# Fitting a minibinder to chorismate mutase

The surface this minibinder covers on bacterial chorismate mutase is mostly helical, with leucines, isoleucines and phenylalanines lying among charged side chains, many of them positive. The binder meets it with two helices.

Target sequence: MDPQEKINTLRNKIDDLDNQILDFLVQRFSISREIGDIKASSGIEIRDPDREKEIIERLANKLAGKLDKDDIASIFGPVYKISKRLQKNK

Starting binder, 88 residues: MTPIELYYKLKLDDLLAQHKAIQARLDELFRMHAAYKNSGDDSEETKAIIEEIEDQADEVEAQADEVQMEMILVVILHGDDDIEEMNQ

The two are predicted to dock like this:
């Protein structure tokens, strides 16, 4: 395979993976909003348990040698901030 | 399909199946919550059942959160493997 064609093929794969990440993030934020709406309309208290550290630690153990706890926290810090905001709206 | 693509596909398929099961459990808990809330029964027994459903929903929501995070990390690691091949 021509090196230029190989590079373009890999860039297309990366674009597809980036789209999957965005799709999962959009899906996650939609679920967070729906849960917040259900809790508000049903009278369920919106609880804010401190589970983020435990989840990050479990995932770091699963991905040992590939991503460490600090990398995972850096990726998901903004995601948690957005999710919490979406659940508390209204 | 390359061995790398197959590995990540199988891992994502498993996580998607787990997420579907967790979403079905959440839906069940919310339906049960609505049924007890709409029953008009204000007994202490019904209040305790409602609180238990709320506690279970919180735990199942945390499970969904973890599976969703793992799916995103799996996709990120797939991209990292592809970038490493491109940079060789």
């Amino acid at each position: 395979m021509d090196p230029q064609e190989k590079i373009n093929t890999l860039r297309n794969k990366i674009d597809d993976l980036d789209n999957q990440i965005l799709d999962f993030l959009v899906q996650r934020f939609s679920i967070s909003r729906e849960i917040g709406d259900i809790k508000a309309s049903s009278g369920i208290e919106i609880r804010d348990p401190d589970r983020e550290k435990e989840i990050i630690e479990r995932l770091a153990n699963k991905l040992a040698g590939k991503l460490d706890k600090d990398d995972i926290a850096s990726i998901f810090g903004p995601v948690y901030k957005i999710s919490k905001r979406l659940q508390k709206n209204k | 399909m390359t061995p790398i693509e197959l590995y990540y596909k199988l891992k994502l398929d498993d996580l998607l199946a787990q997420h579907k099961a967790i979403q079905a459990r959440l839906d069940e808990l919310f339906r049960m919550h609505a049924a007890y809330k709409n029953s008009g029964d204000d007994s202490e027994e019904t209040k305790a059942i409602i609180e238990e459903i709320e506690d279970q929903a919180d735990e199942v929501e945390a499970q969904a959160d973890e599976v969703q995070m793992e799916m995103i990390l799996v996709v990120i690691l797939h991209g990292d493997d592809d970038i490493e091949e491109m940079n060789q």

All structures and outcomes here come from computation, not from measurements of binding. Each candidate is built on the best design so far and compared with it, and only mutations that bring a predicted gain are carried forward.

## Along the second helix

What happens with D65→M/E66→W? Binder D65 forms a salt bridge with target R28 and a hydrogen bond to Y80. Binder E66 pairs with target R58 and touches I55 and L59.

Result: The modelled interaction gets weaker. No reliable bound arrangement emerges, so the new contacts are unknown, but removing two acids that face arginines is a plausible cause.

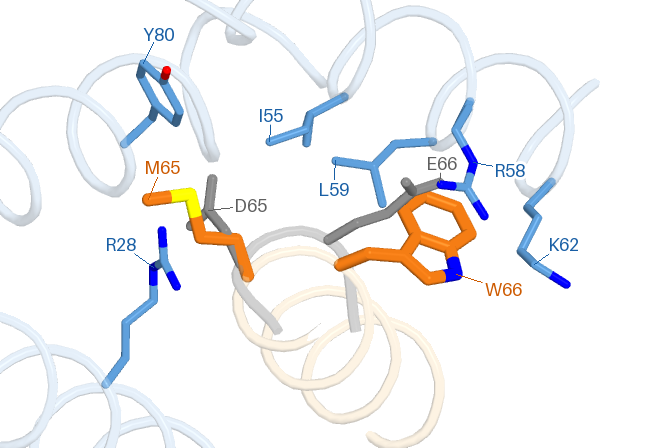
D65→M/E66→W near target R28, R58 and Y80, with old side chains in gray, new ones in orange and target residues in blue. Here and below, any dashes link polar atoms that lie close in one sampled model; a bond that most other predictions lack is treated as absent in the text.

How does E66→K/L73→P fare? Besides the acid facing target R58, it replaces a leucine nestled among target L59, L63, I72 and F76.

Result: A predicted loss, with the binder's placement uncertain. Lysine could repel the arginine, and proline could disrupt the helix.

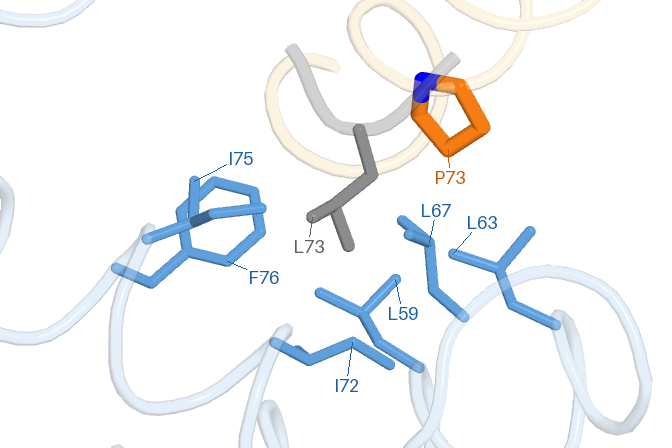
L73→P among target L59, L63, I72 and F76.

Does M71→L matter, where the binder's methionine rests against target F24?

Result: It is predicted to diminish binding. Branched leucine may fit the ring less well than flexible methionine, though the model is too uncertain to show this.

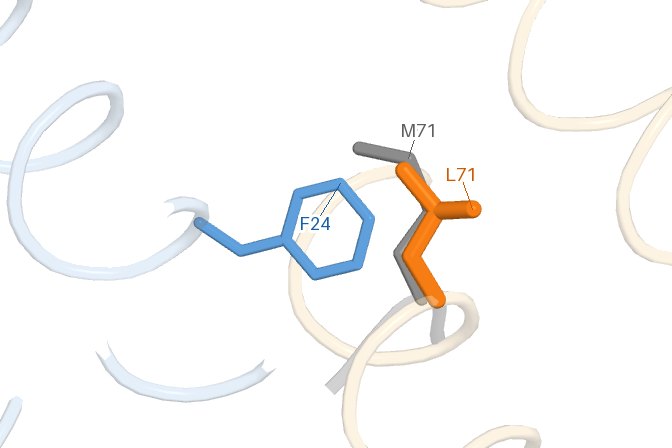
M71→L beside target F24.

What about D55→E, which lengthens a binder acid paired with target R47?

Result: Predicted binding is about the same. The glutamate only grazes R47, while binder D80 and E84 gain salt bridges to target K66, possibly compensating.

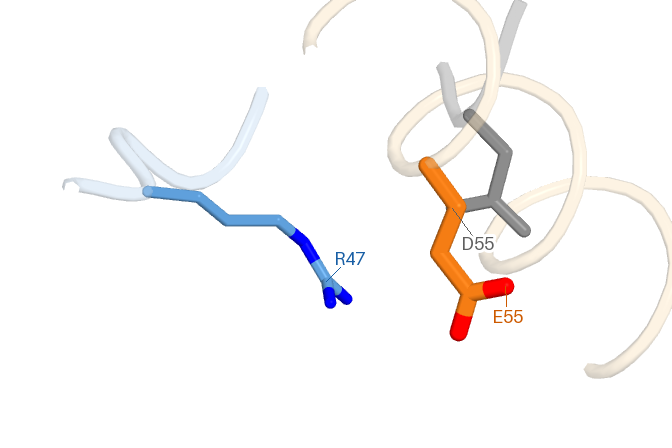
D55→E beside target R47.

What does V75→L/L77→W do? Binder V75 sits against target L17, Q20, I21 and F24, and binder L77 against target L63, K66 and L67.

Result: The modelled interaction weakens, leaving no dependable picture of the complex. Either larger side chain might crowd a site that is already filled.

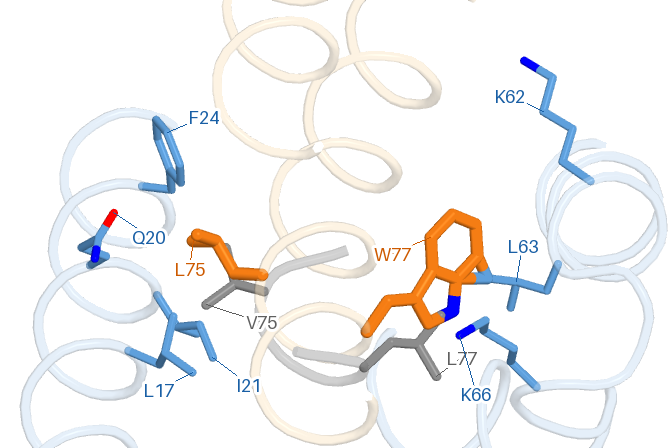
V75→L/L77→W near target L17, F24, L63 and K66.

How does G79→R compare? This binder glycine makes only glancing contact with target L17.

Result: A large predicted gain, and the mutation is kept. The arginine lies along target I14 and L17 and forms a salt bridge with D18, while binder E85 and M86 gain contacts nearby. Its long carbon stem and positive tip probably suit this hydrophobic patch beside an acid.

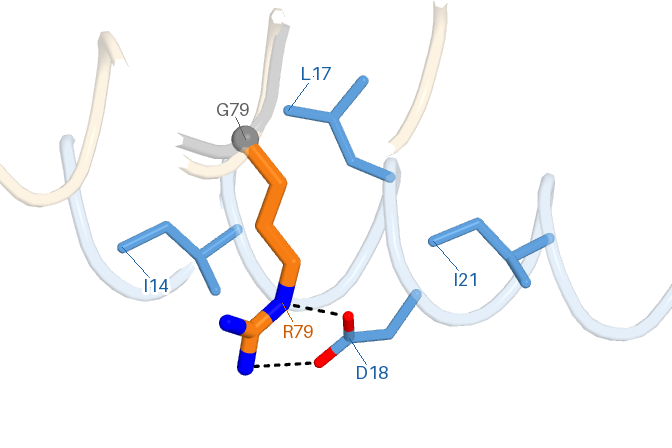
G79→R with target I14, L17, D18 and I21.

With binder R79 in place, what does D55→E do? In this design the aspartate has no consistent partner on the target.

Result: The modelled interaction holds steady. Glutamate finds no lasting partner either, which may be why its extra length matters little.

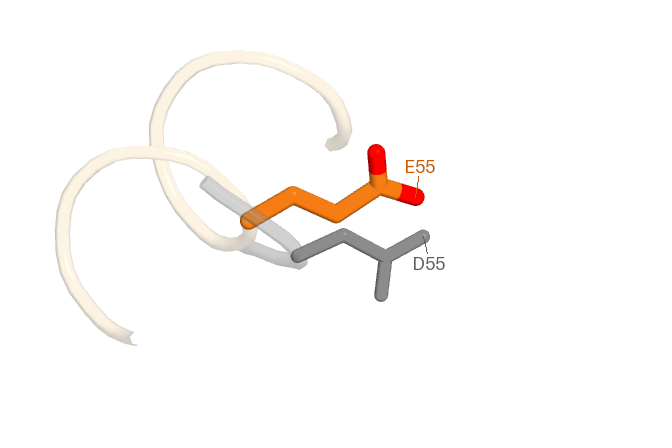
D55→E, with no target residue close enough to be drawn.

## Around target I31, I44 and R58

What follows from F30→I/E85→V? F30, on the binder's first helix, covers target I35, I38 and I44. E85, near the end of the second, touches target L10.

Result: Binding is predicted to diminish. The isoleucine meets target E34 and I38 but misses I35 and I44, and the valine only brushes target K6 and L10. Losing the broad aromatic ring may be responsible, though neither mutation is tested alone.

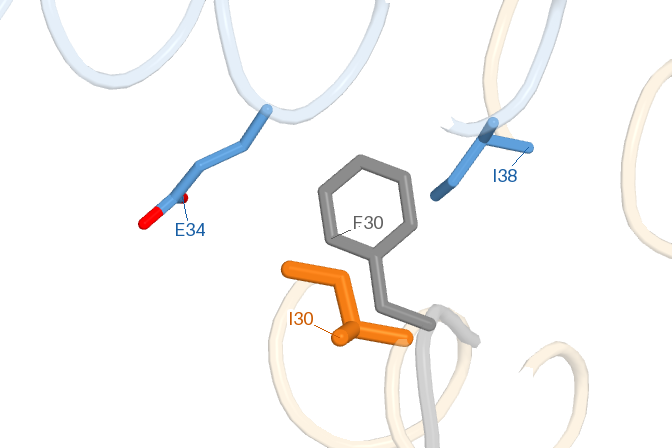
F30→I near target E34 and I38, with the old binder laid onto the new pose.

What comes of Q23→L/A57→I? Binder Q23, on the first helix, scarcely reaches target I31, and binder A57 has no stable contact.

Result: The modelled interaction gets stronger, so both mutations stay. The leucine settles against target I31, the isoleucine skims target K39 and I44, and binder D58 gains a salt bridge to K39. Better hydrophobic packing is a likely reason, with each mutation's share unknown.

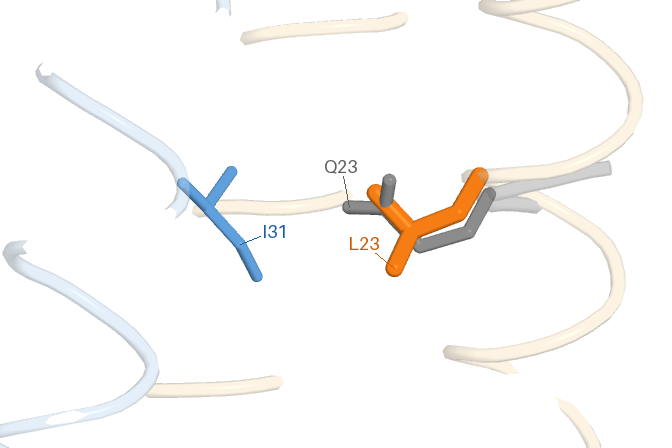
Q23→L beside target I31.

How does E66→M/I83→F perform? Binder E66 contacts target I55, R58 and L59, while binder I83 leans on target I14.

Result: This candidate brings a predicted loss. The phenylalanine still meets I14, but the methionine touches only R58, without a salt bridge. Binder D55 and D58 also lose their bridges to target R47. Lost charge pairing is a reasonable explanation, although the phenylalanine may contribute.

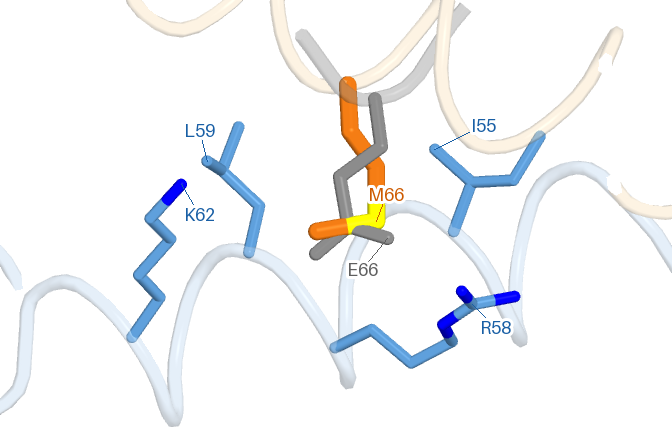
E66→M near target I55, R58, L59 and K62.

What is the effect of E61→R? The binder's glutamate touches target I35, pairs with K39 and hydrogen-bonds to Q87.

Result: The modelled interaction gets much weaker. Arginine retains I35 and Q87 and adds a hydrogen bond to target S32, but the salt bridge disappears, and binder F30 and H33 lose target I44. A positive charge near K39 probably unsettles this region.

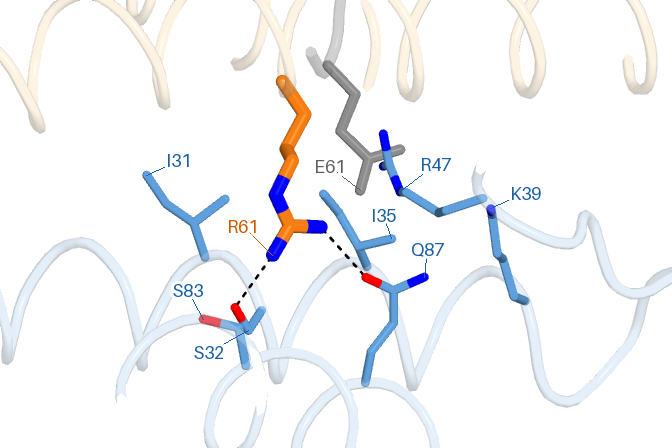
E61→R among target S32, I35, K39 and Q87.

## The ends and flanks of the interface

What happens when D80→M/D82→V replaces two acids? Binder D80 has no regular target contact, and binder D82 lies against target L10 and I14.

Result: The pair is predicted to boost binding and joins the best design so far. The methionine reaches target L67, and the valine contacts target L10, K13 and I14. Nonpolar side chains seem to suit these largely hydrophobic spots, even though binder M86 gives up some packing.

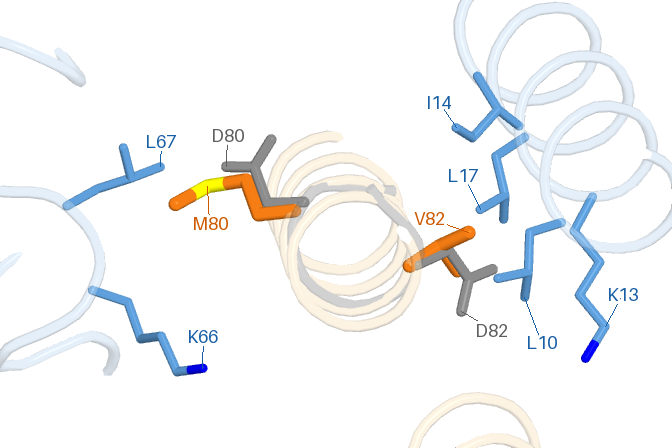
D80→M/D82→V near target L10, K13, I14 and L67.

Does E5→A/L12→E shift the balance? On the binder's first helix, E5 pairs with target K13, while binder L12 touches target F24.

Result: Predicted binding hardly moves. The alanine loses the salt bridge, and the new glutamate just skims target Q20 and F24, suggesting that the original contacts contribute little.

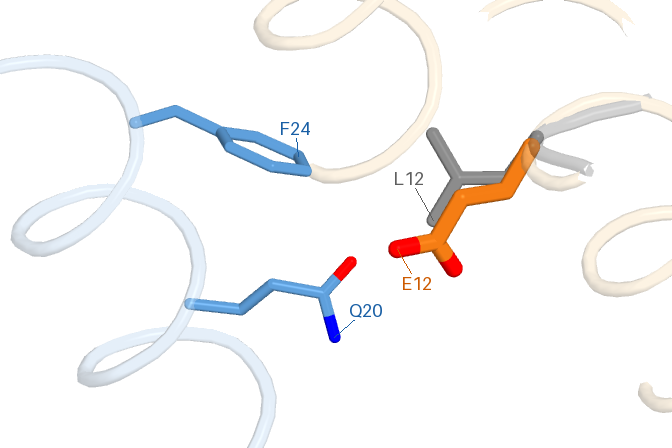
L12→E near target Q20 and F24.

What about E5→D/E54→H? Binder E5 bridges to target K13, and binder E54 touches target I44 and pairs with R47.

Result: No clear predicted gain or loss. The aspartate keeps its bridge, and the histidine contacts target I44, E45 and R47, hydrogen-bonding to the E45 backbone. Binder E51 now pairs with R47, perhaps replacing the lost bridge.

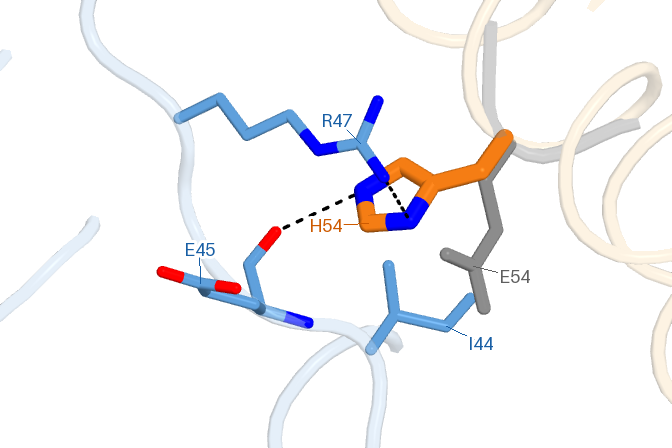
E54→H beside target I44, E45 and R47.

Where does V75→T/I83→W lead? Binder V75 contacts target L17, Q20, I21 and F24, while binder I83 now hardly reaches target I14.

Result: The modelled interaction is about as strong as before. Threonine loses F24 but keeps the rest, and tryptophan rests on I14. The effects may cancel, or both may be small.

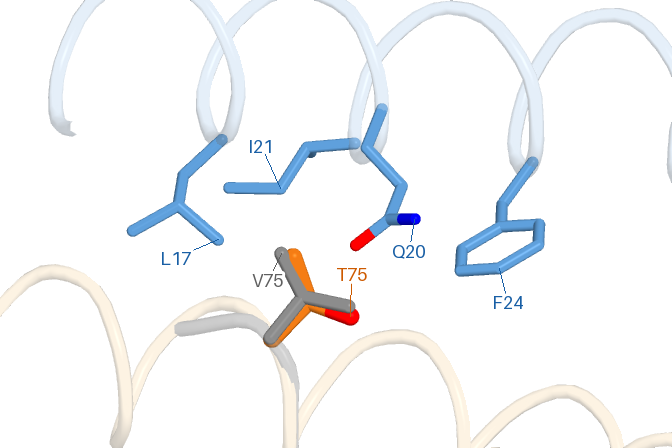
V75→T among target L17, Q20, I21 and F24.

How does L12→M fare, at the binder leucine adjoining target F24?

Result: Predicted binding is essentially unchanged. Methionine touches the same ring, consistent with a tolerant position.

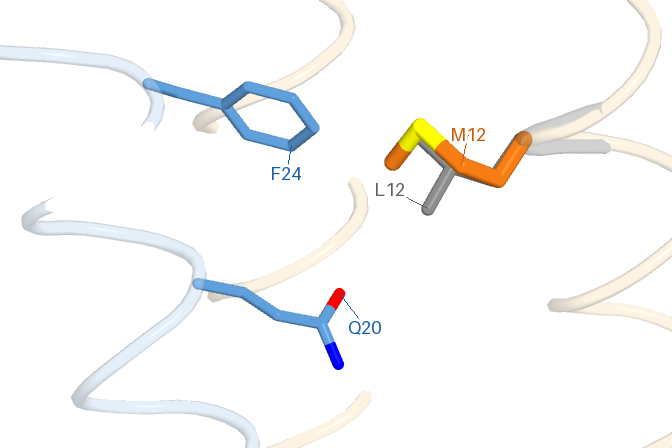
L12→M near target Q20 and F24.

## The whole interface

The best design overall carries Q23→L/A57→I/G79→R/D80→M/D82→V, a large predicted gain over the start, and its interface is modelled with confidence.

Final binder: MTPIELYYKLKLDDLLAQHKAILARLDELFRMHAAYKNSGDDSEETKAIIEEIEDQIDEVEAQADEVQMEMILVVILHRMDVIEEMNQ

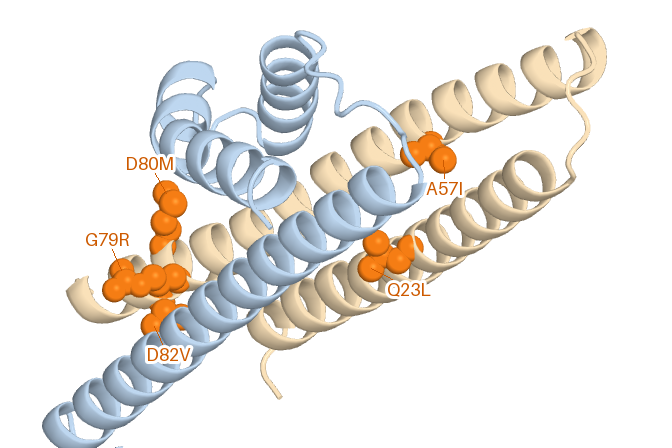
The final complex, with the target in pale blue, the binder in pale orange and side chains that differ from the start as orange spheres.

The predictions favor a hydrophobic stripe on the binder's second helix, where M69, M71, I72, L73, V75 and L77 cover the target around F24, L59, L63 and F76. Beside it, they favor acids at binder position 61 and probably 65 and 66, facing target K39, R28 and R58 respectively. The clearest single predicted gain comes from arginine at binder position 79, which spans hydrophobic surface to reach target D18.

Paired mutations suggest nonpolar side chains at binder positions 23, 57, 80 and 82, and keeping the aromatic ring at 30. Positions 5, 12, 54 and 55 tolerate the substitutions tried. The predictions argue against arginine at 61 and leucine at 71 and, less directly, against proline at 73 or added bulk at 75 and 77 together.